Designing a minibinder against a GNAT family N-acetyltransferase

The target is a GNAT family N-acetyltransferase from Actinomycetes.

Target sequence: MSAPTVTRLVEADWRAFAALRLRALDDTLGTEDRQYREELAFTASQWRRRLRAHTQFALLDGEDLVGLIGAQRQTVETVYLYSLWLEPQVRGRGLGHDLVSAAVDWACTQGARVVTLRVESGNAAARGIYRRLGFDVVAGEPATDDAAHESAPREITMSRSLG

Starting binder sequence: DLVPAEVWYRDEDGEWGFVNAQVDRDDLWTNVEIVPESVDSDETVEEVEEYIADPENVRVIPLDSPLGYAV

In silico complex, binder last:
């Protein structure tokens, strides 16, 4: 069996992409989550449109897609990465690093100067991967959700300059 | 604070249009800031704003990073 590889999805892959993204949302958020339900209702045309508008990378293991990351061009200079996810059985093997690295390399080829992402502050493993790939936490994150309580989870923004 | 999102809207023909946007995570329809470069070449920001004014024709998908498991 060959090791899993990163592949960029194209519009023709929309059925497999939809299944993969819904699987990721189910695994992370559950089937009662509003976002899961909204995306479950997407038409074929909407899944195709997302693949035309955003760039998606998947981890291919044989004929199965077992991980994903999305990339959205926000401006001429900025790419935003989102929805890094792997099937549980392929975690802990450096494959998330490979997905993020592919998305960053793509952003470079597109002439982007900054790559940004958001990550839950409590997700040390993902933050570690992003740091090793040159992302830094953006200074001055708002503290509004800890005005009365310090334990509330939140997302933080990390960014990498592409020189 | 605003977060990146996809904003889907039904146009006059009943087809789903799409723009990139920044949205308020706590009230997804109040402060939609359209990314102008994401508007299709045959539409304007103003036309998209008219379509999204009717919440029955709009679906907002925030692109927070809830999927941040260790890899």
């Amino acid at each position: 069996m060959s090791a899993p590889t990163v592949t960029r999805l194209v519009e023709a892959d929309w059925r497999a992409f939809a299944a993969l993204r819904l699987r990721a949302l189910d695994d992370t958020l559950g089937t009662e989550d509003r976002q899961y339900r909204e995306e479950l209702a997407f038409t074929a045309s909407q899944w195709r449109r997302r693949l035309r508008a955003h760039t998606q990378f998947a981890l291919l293991d044989g004929e199965d897609l077992v991980g994903l990351i999305g990339a959205q061009r926000q401006t001429v200079e900025t790419v935003y990465l989102y929805s890094l996810w792997l099937e549980p059985q392929v975690r802990g093997r450096g494959l998330g690093h490979d997905l993020v690295s592919a998305a960053v390399d793509w952003a470079c080829t597109q002439g982007a100067r900054v790559v940004t992402l958001r990550v839950e502050s409590g997700n040390a493993a993902a933050r570690g991967i992003y740091r090793r790939l040159g992302f830094d936490v953006v200074a001055g994150e708002p503290a509004t959700d800890d005005a009365a309580h310090e334990s509330a989870p939140r997302e933080i923004t990390m960014s990498r300059s592409l020189g | 604070d605003l977060v990146p999102a996809e904003v889907w809207y039904r146009d006059e023909d009943g087809e789903w249009g799409f723009v990139n946007a920044q949205v308020d995570r706590d009230d997804l329809w109040t402060n939609v800031e359209i990314v102008p470069e994401s508007v299709d070449s045959d539409e304007t920001v103003e036309e998209v704003e008219e379509y999204i004014a009717d919440p029955e024709n709009v679906r907002v998908i925030p692109l927070d990073s809830p999927l941040g498991y260790a890899v």

All structures and binding effects described here are computed, and only experiments could confirm them.

The starting binder serves as the template, meaning the best design so far, and the first change is Asp64Ser. Asp64 sits in a binder loop, pressed against the like-charged Glu155 of the target. Predicted binding stays about the same, so the template is kept. Ser64 makes backbone hydrogen bonding with target Ser83, while binder Pro66 loses touch with target Leu29. Any relief from charge repulsion may be offset by lost packing.

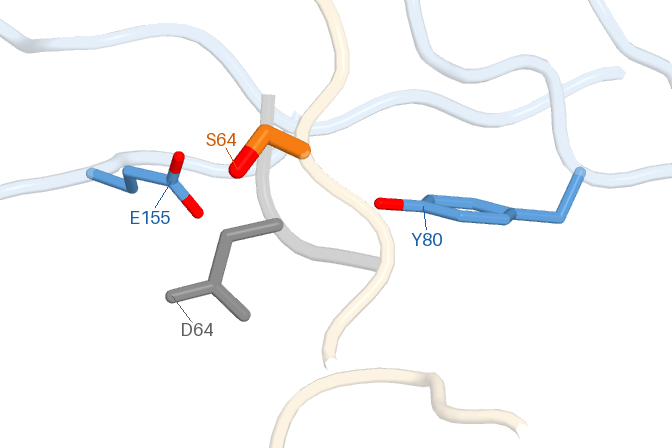
Asp64Ser near target Tyr80 and Glu155, with the old side chain in gray, the new one in orange and target residues in blue. The close-ups each come from a single predicted structure, whose polar contacts are dashed; the text counts only contacts that most of the models share.

Asp40Tyr replaces a loop residue that forms a salt bridge with target Arg49. The modelled interface is essentially no better or worse, and the change is set aside. Tyr40 hydrogen-bonds to the same arginine and lies against it, apparently a fair exchange for the charge pair.

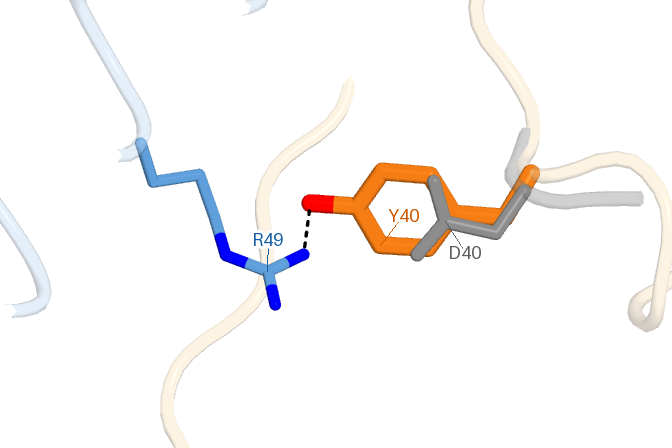
Asp40Tyr beside target Arg49.

Glu6Arg/Trp16Met/Asn20Gln/Ile61Tyr reaches all three binder strands. On the target, Glu6 pairs with Arg50 and hydrogen-bonds to His54, Trp16 rests on Gln46, Asn20 hydrogen-bonds to His54, Gln72 and the Arg73 backbone, and Ile61 lies against Gln35, Glu39 and Phe42. This design is predicted to bind far more weakly and is discarded. It has no reliable placement on the target, so its contacts cannot be read. An arginine facing Arg50 is a plausible problem, but any of the changes could contribute.

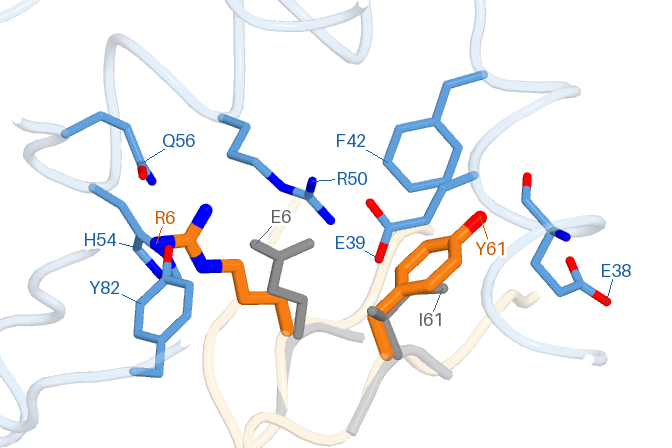
Ile61Tyr and Glu6Arg laid onto the template's pose, near target Glu38, Glu39, Phe42, Arg50 and His54.

Pro66Gly removes a loop proline that leans on target Leu29. Predicted binding hardly moves, and the template stands. Gly66 only grazes target Thr28 and Glu155, and the salt bridge from binder Arg59 to target Glu38 disappears. Neither that bridge nor the proline seems essential in this template.

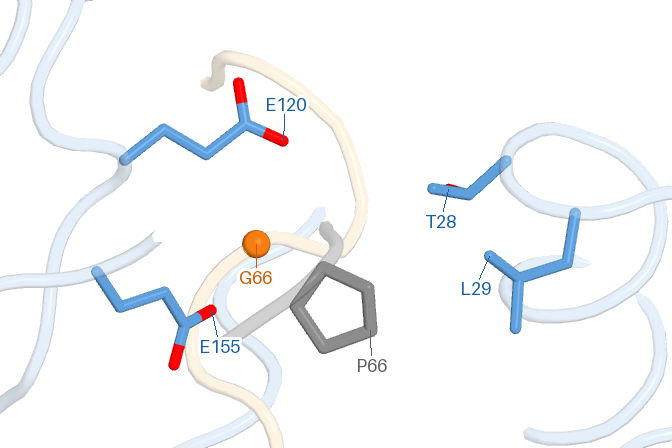
Pro66Gly among target Thr28, Leu29, Glu120 and Glu155.

Ala70Phe enlarges a residue near the binder's C-terminus that just brushes target Arg91 and Ala125. The modelled interface holds level, so alanine stays. Phe70 merely skims target Leu86 and Arg91. A large hydrophobic group generally helps only when it can be buried, and this one appears to find no pocket.

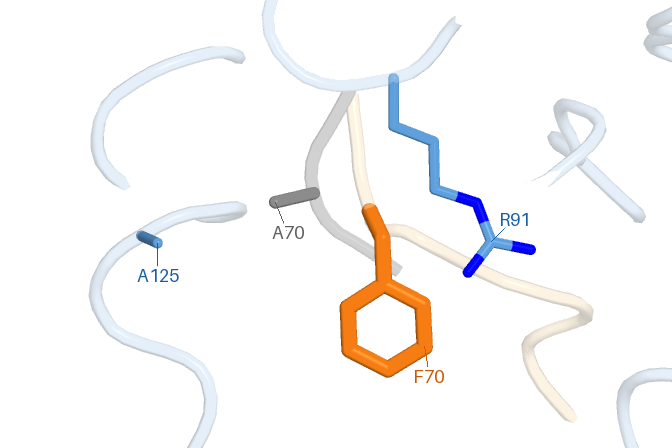
Ala70Phe near target Arg91 and Ala125.

Phe18Leu alters the binder's second strand, where Phe18 covers target Arg49, Ala53 and His54 and its backbone hydrogen-bonds to Arg49. The design is predicted to bind more tightly and becomes the template. Leu18 still packs against Arg49 and Ala53, and the backbone bond to Arg49 now comes from binder Trp16. Binder Gln22 and Glu37 also reach target Gln74 and Val76, respectively. The smaller side chain may let the sheet settle more closely against the target.

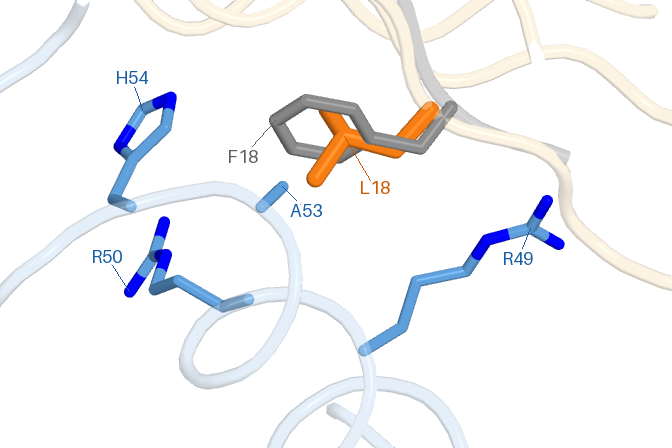
Phe18Leu facing target Arg49, Arg50, Ala53 and His54.

Ile61Phe puts an aromatic ring on the third strand, where isoleucine meets target Gln35, Glu39 and Phe42. The modelled interface deteriorates, and Ile61 is retained. Phe61 keeps Glu39 and Phe42 but trades Gln35 for Glu38, and a backbone bond between binder Gly68 and target Leu84 is lost. The ring probably fits this site less well than the branched side chain.

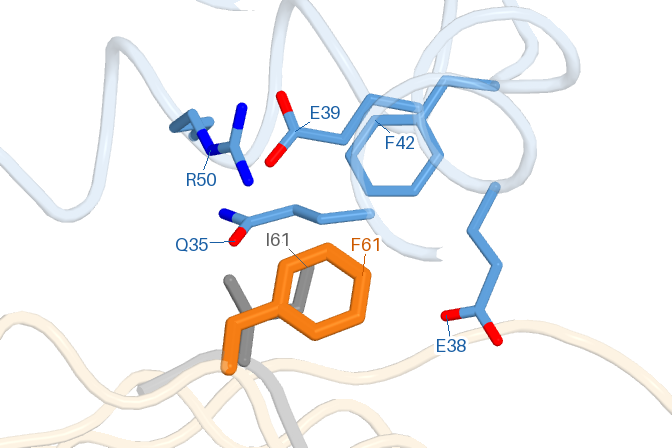
Ile61Phe against target Gln35, Glu38, Glu39, Phe42 and Arg50.

Leu2Arg changes a first-strand residue that scarcely reaches target Arg118. There is no appreciable difference in predicted binding, and the template remains. Arg2 is just as peripheral, which probably explains why a positive charge is tolerated here.

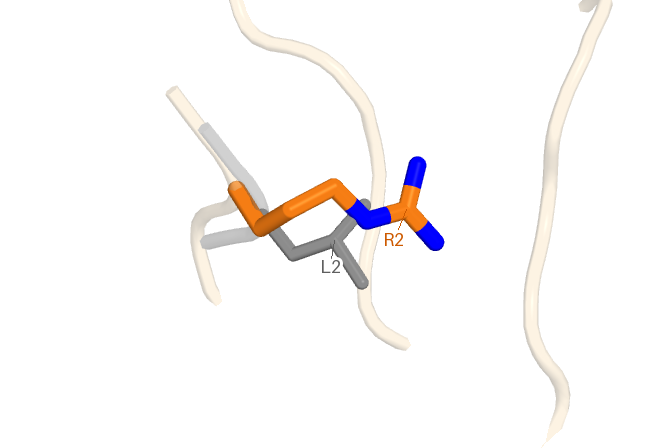
Leu2Arg, with no target residue close enough to be drawn.

Leu2Arg returns as part of Leu2Arg/Val3Ile/Asn20Asp/Asp64Leu. In the template, Leu2 grazes target Arg118 and Val3 packs against it, Asn20 hydrogen-bonds to target His54, Gln72 and Arg73, and Asp64 sits by target Glu155. The modelled interface improves, and all four changes are carried forward. Ile3 stays on Arg118, and Asp20 keeps the bonds to His54 and Gln72. Leu64 packs against target Leu29 and Gln35, while binder Arg25 gains a salt bridge to Glu155.

Replacing a repelled acid with a hydrophobic residue is an attractive explanation, especially as serine at 64 made no difference. Leu2Arg alone was also neutral, but the contributions cannot be separated.

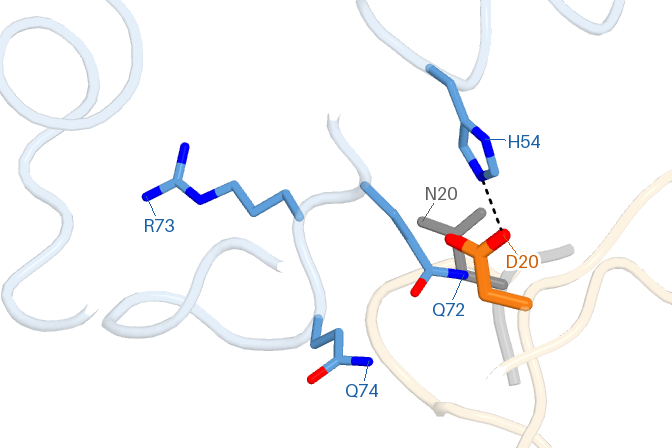
Asn20Asp beside target His54, Gln72, Arg73 and Gln74.

Next comes Pro4Asp/Leu64Phe/Pro66Val/Tyr69Ile. On the target, Pro4 rests on Tyr80, Leu64 on Leu29 and Gln35, and Pro66 now on Leu84 and Tyr130, while Tyr69 barely reaches Val119. Predicted binding is much weaker, and the changes are dropped. No dependable pose emerges to explain why, although losing both prolines could loosen the backbone as well as remove packing.

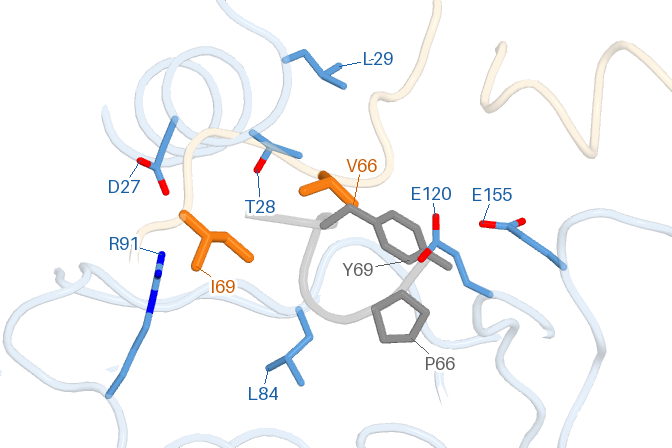
Tyr69Ile and Pro66Val laid onto the template's pose, near target Thr28, Leu29, Leu84, Arg91 and Glu120.

Leu67Gly/Tyr69Asn trims the binder's C-terminal loop. Leu67 shares a backbone hydrogen bond with target Leu84, and Tyr69 lightly touches target Val119. The pair is predicted to bind more tightly, giving a new template. Neither new residue makes much contact, but binder Ser65 gains a hydrogen bond to the backbone of target Ser83, and binder Leu64 moves onto target Arg118. Glycine and asparagine both allow unusual backbone angles, so together they may help the loop bend and present its other residues to the target.

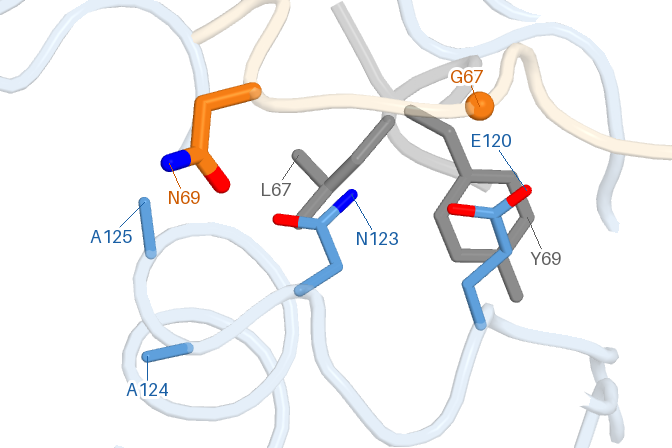
Tyr69Asn and Leu67Gly near target Glu120, Asn123, Ala124 and Ala125, with the old binder laid onto the new pose.

Consider now Ile61Trp/Gly67Lys/Gly68Tyr/Val71Leu. Ile61 occupies its site by target Phe42, Gly67 grazes target Glu120, and the Gly68 backbone hydrogen-bonds to target Asn123. Val71 nestles among target Leu84, Leu86, Ala125 and Ile129. The modelled interface deteriorates sharply, so the template is unchanged. Trp61 loses Glu39 and Phe42, Lys67 makes only glancing contacts, Tyr68 finds no steady partner, and Leu71 loses Leu86 and Ala125. Every replacement is larger, and the added bulk may spoil both the fit and the loop's bend.

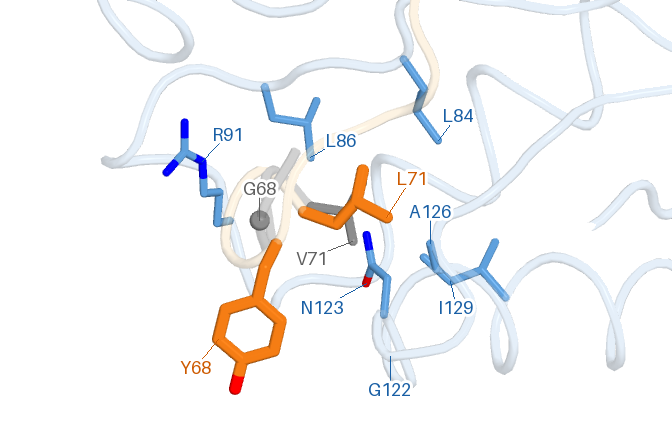
Val71Leu and Gly68Tyr near target Leu84, Leu86, Arg91, Asn123 and Ile129.

In Asp20Phe/Leu64Met, the outgoing aspartate hydrogen-bonds to target His54 and Gln72, and the leucine lies against target Arg118 and Glu155. This design is predicted to bind more weakly and is not kept. Phe20 packs against target Ala53, His54 and Gln72 but cannot supply the side-chain hydrogen bonds, and Met64 lets go of Arg118. Either loss could account for the result.

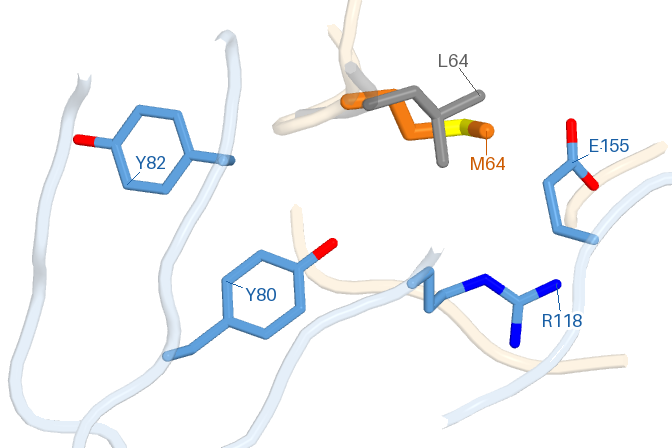
Leu64Met near target Tyr80, Tyr82, Arg118 and Glu155.

Pro4Gln/Asp40Trp/Ile61Arg/Leu63Lys replaces the proline on target Tyr80, the salt-bridge partner of target Arg49 and the isoleucine by target Phe42. It also replaces Leu63, which packs against target His54 and Tyr82. A large drop in predicted binding follows, and the design is discarded. The binder shifts position, and Trp40 has no lasting contact. Gln4 and Lys63 hydrogen-bond to target Gln74 and Gln72, respectively, while Arg61 pairs with target Glu38 but leaves Phe42. The new polar contacts seem unable to repay the lost fit.

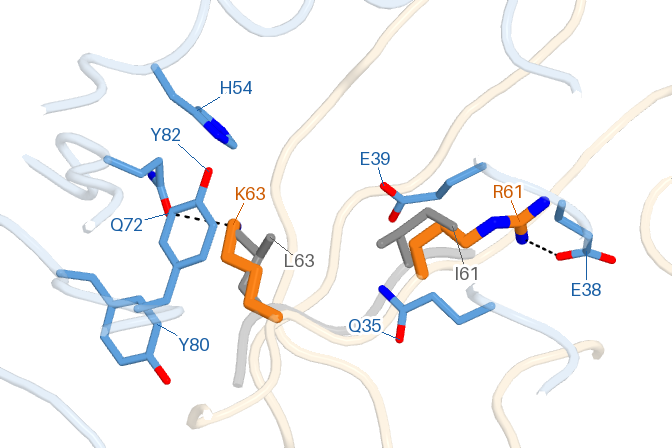
Leu63Lys and Ile61Arg among target Gln35, Glu38, Glu39, His54, Gln72, Tyr80 and Tyr82.

Asp1Glu/Pro4Trp/Glu6Tyr/Gly68Leu spans both ends of the binder. Asp1 and Glu6 form salt bridges with target Arg118 and Arg50, respectively, Pro4 sits on target Tyr80, and Gly68 bonds to target Asn123. The modelled interface deteriorates greatly, and none of these changes is adopted. Trp4 packs against target Gln74 and Tyr80, Tyr6 hydrogen-bonds to target His54 and Tyr82, and Leu68 touches target Leu84. However, both salt bridges and the Asn123 bond are gone, which may outweigh those gains.

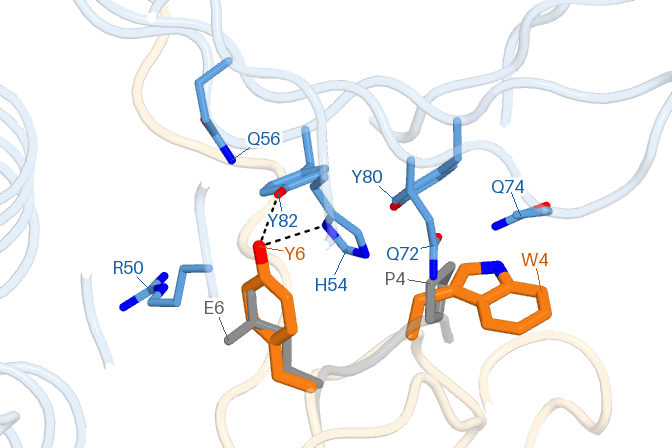
Glu6Tyr and Pro4Trp near target Arg50, His54, Gln74, Tyr80 and Tyr82.

Ile61Gln/Leu63Lys makes two hydrophobic residues polar. On the target, Ile61 touches Gln35, Glu39 and Phe42, and Leu63 touches His54 and Tyr82. Weaker binding is predicted, so the template stays. Gln61 keeps those neighbors and adds a hydrogen bond to target Glu38, while Lys63 hydrogen-bonds to target His54 and Gln72. Binder Leu64 and Pro66 lose some packing. Polar groups must shed water to enter an interface, and the new bonds may not cover that cost.

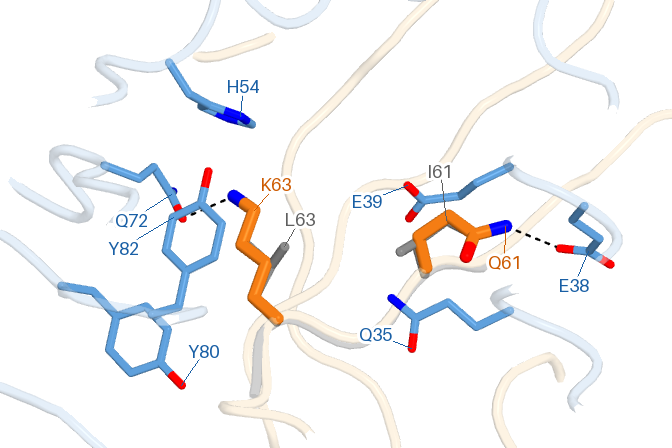
Ile61Gln and Leu63Lys near target Gln35, Glu38, Glu39, His54, Gln72 and Tyr82.

Ile61Val/Ser65Glu shortens the isoleucine beside target Phe42 and replaces the serine bonded to the backbone of target Ser83. The modelled interface deteriorates, and the pair is set aside. Val61 only brushes its neighbors. Glu65 hydrogen-bonds to target Tyr130 and the Leu84 backbone, while binder Pro66 slips off target Trp85. Valine may be too short to fill its site, though the glutamate could share responsibility.

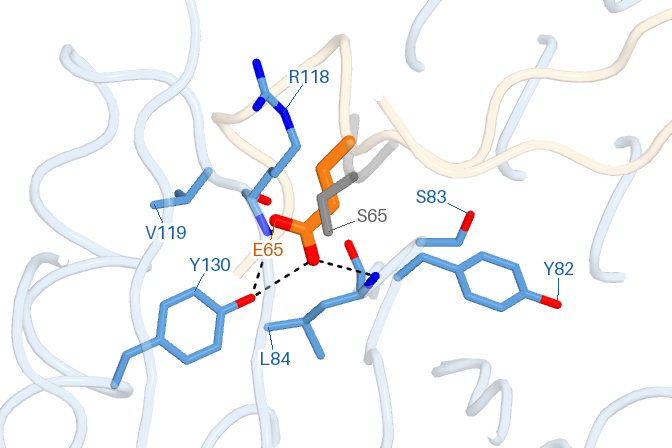
Ser65Glu near target Tyr82, Ser83, Leu84, Arg118 and Tyr130.

Pro4Gly/Asp20Met/Pro66Asp/Val71Lys changes the residues on target Tyr80 and on target His54 and Gln72, along with two in the C-terminal loop. There, Pro66 lies against target Thr28, Ser83, Leu84 and Trp85, and Val71 fills the hydrophobic patch around target Leu86. The design is predicted to bind more weakly and is not adopted. Gly4 and Lys71 hardly reach the target, and Met20 packs without hydrogen bonding. Asp66 bonds to target Asn123 but approaches the like-charged Glu120. These losses probably add up.

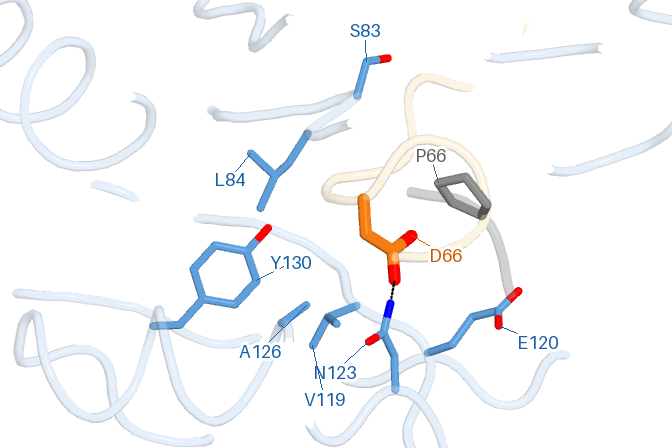
Pro66Asp near target Ser83, Leu84, Glu120, Asn123 and Tyr130, with the old binder laid onto the new pose.

The best design overall carries Leu2Arg/Val3Ile/Phe18Leu/Asn20Asp/Asp64Leu/Leu67Gly/Tyr69Asn. It is predicted to bind far more tightly than the starting binder, with a confidently modelled interface.

Final binder sequence: DRIPAEVWYRDEDGEWGLVDAQVDRDDLWTNVEIVPESVDSDETVEEVEEYIADPENVRVIPLLSPGGNAV

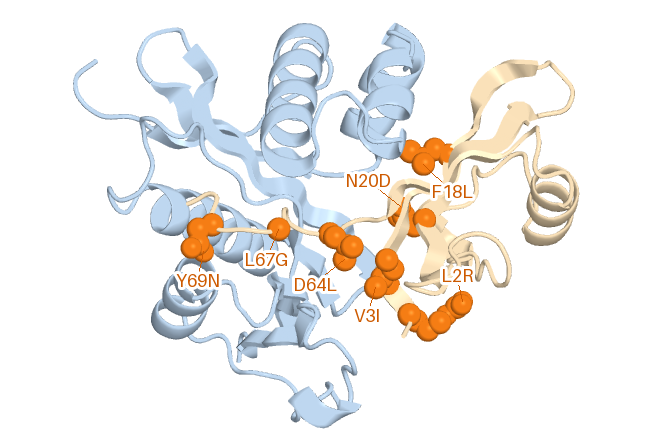
The final complex, with the target in pale blue, the binder in pale orange and side chains that differ from the start as orange spheres.

For this target, the predictions favor well-fitted hydrophobic side chains at the main packing sites. Leucine at binder position 18 suits target Arg49 better than phenylalanine does. Isoleucine at 61 suits target Gln35, Glu39 and Phe42, and every design that replaces it fares worse, although only phenylalanine is tested alone. Binder Ile3, Pro4, Trp8, Leu63 and Leu64 supply further packing.

Around these, the favored design offers acids at binder positions 1, 6 and 40 to target Arg118, Arg50 and Arg49, with tyrosine an acceptable alternative at 40. It has a short hydrogen-bonding side chain at 20 for target His54 and Gln72, and binder Arg25 faces target Glu155. In the C-terminal loop, the predictions favor small residues at 67 to 69, flanked by Pro66 against target Trp85 and Val71 among target Leu84, Leu86 and Ile129.

They argue against adding bulk at the loop's glycines, making hydrophobic anchors polar, and giving up established salt bridges and hydrogen bonds for larger side chains, though these cautions rest mostly on designs with several changes at once.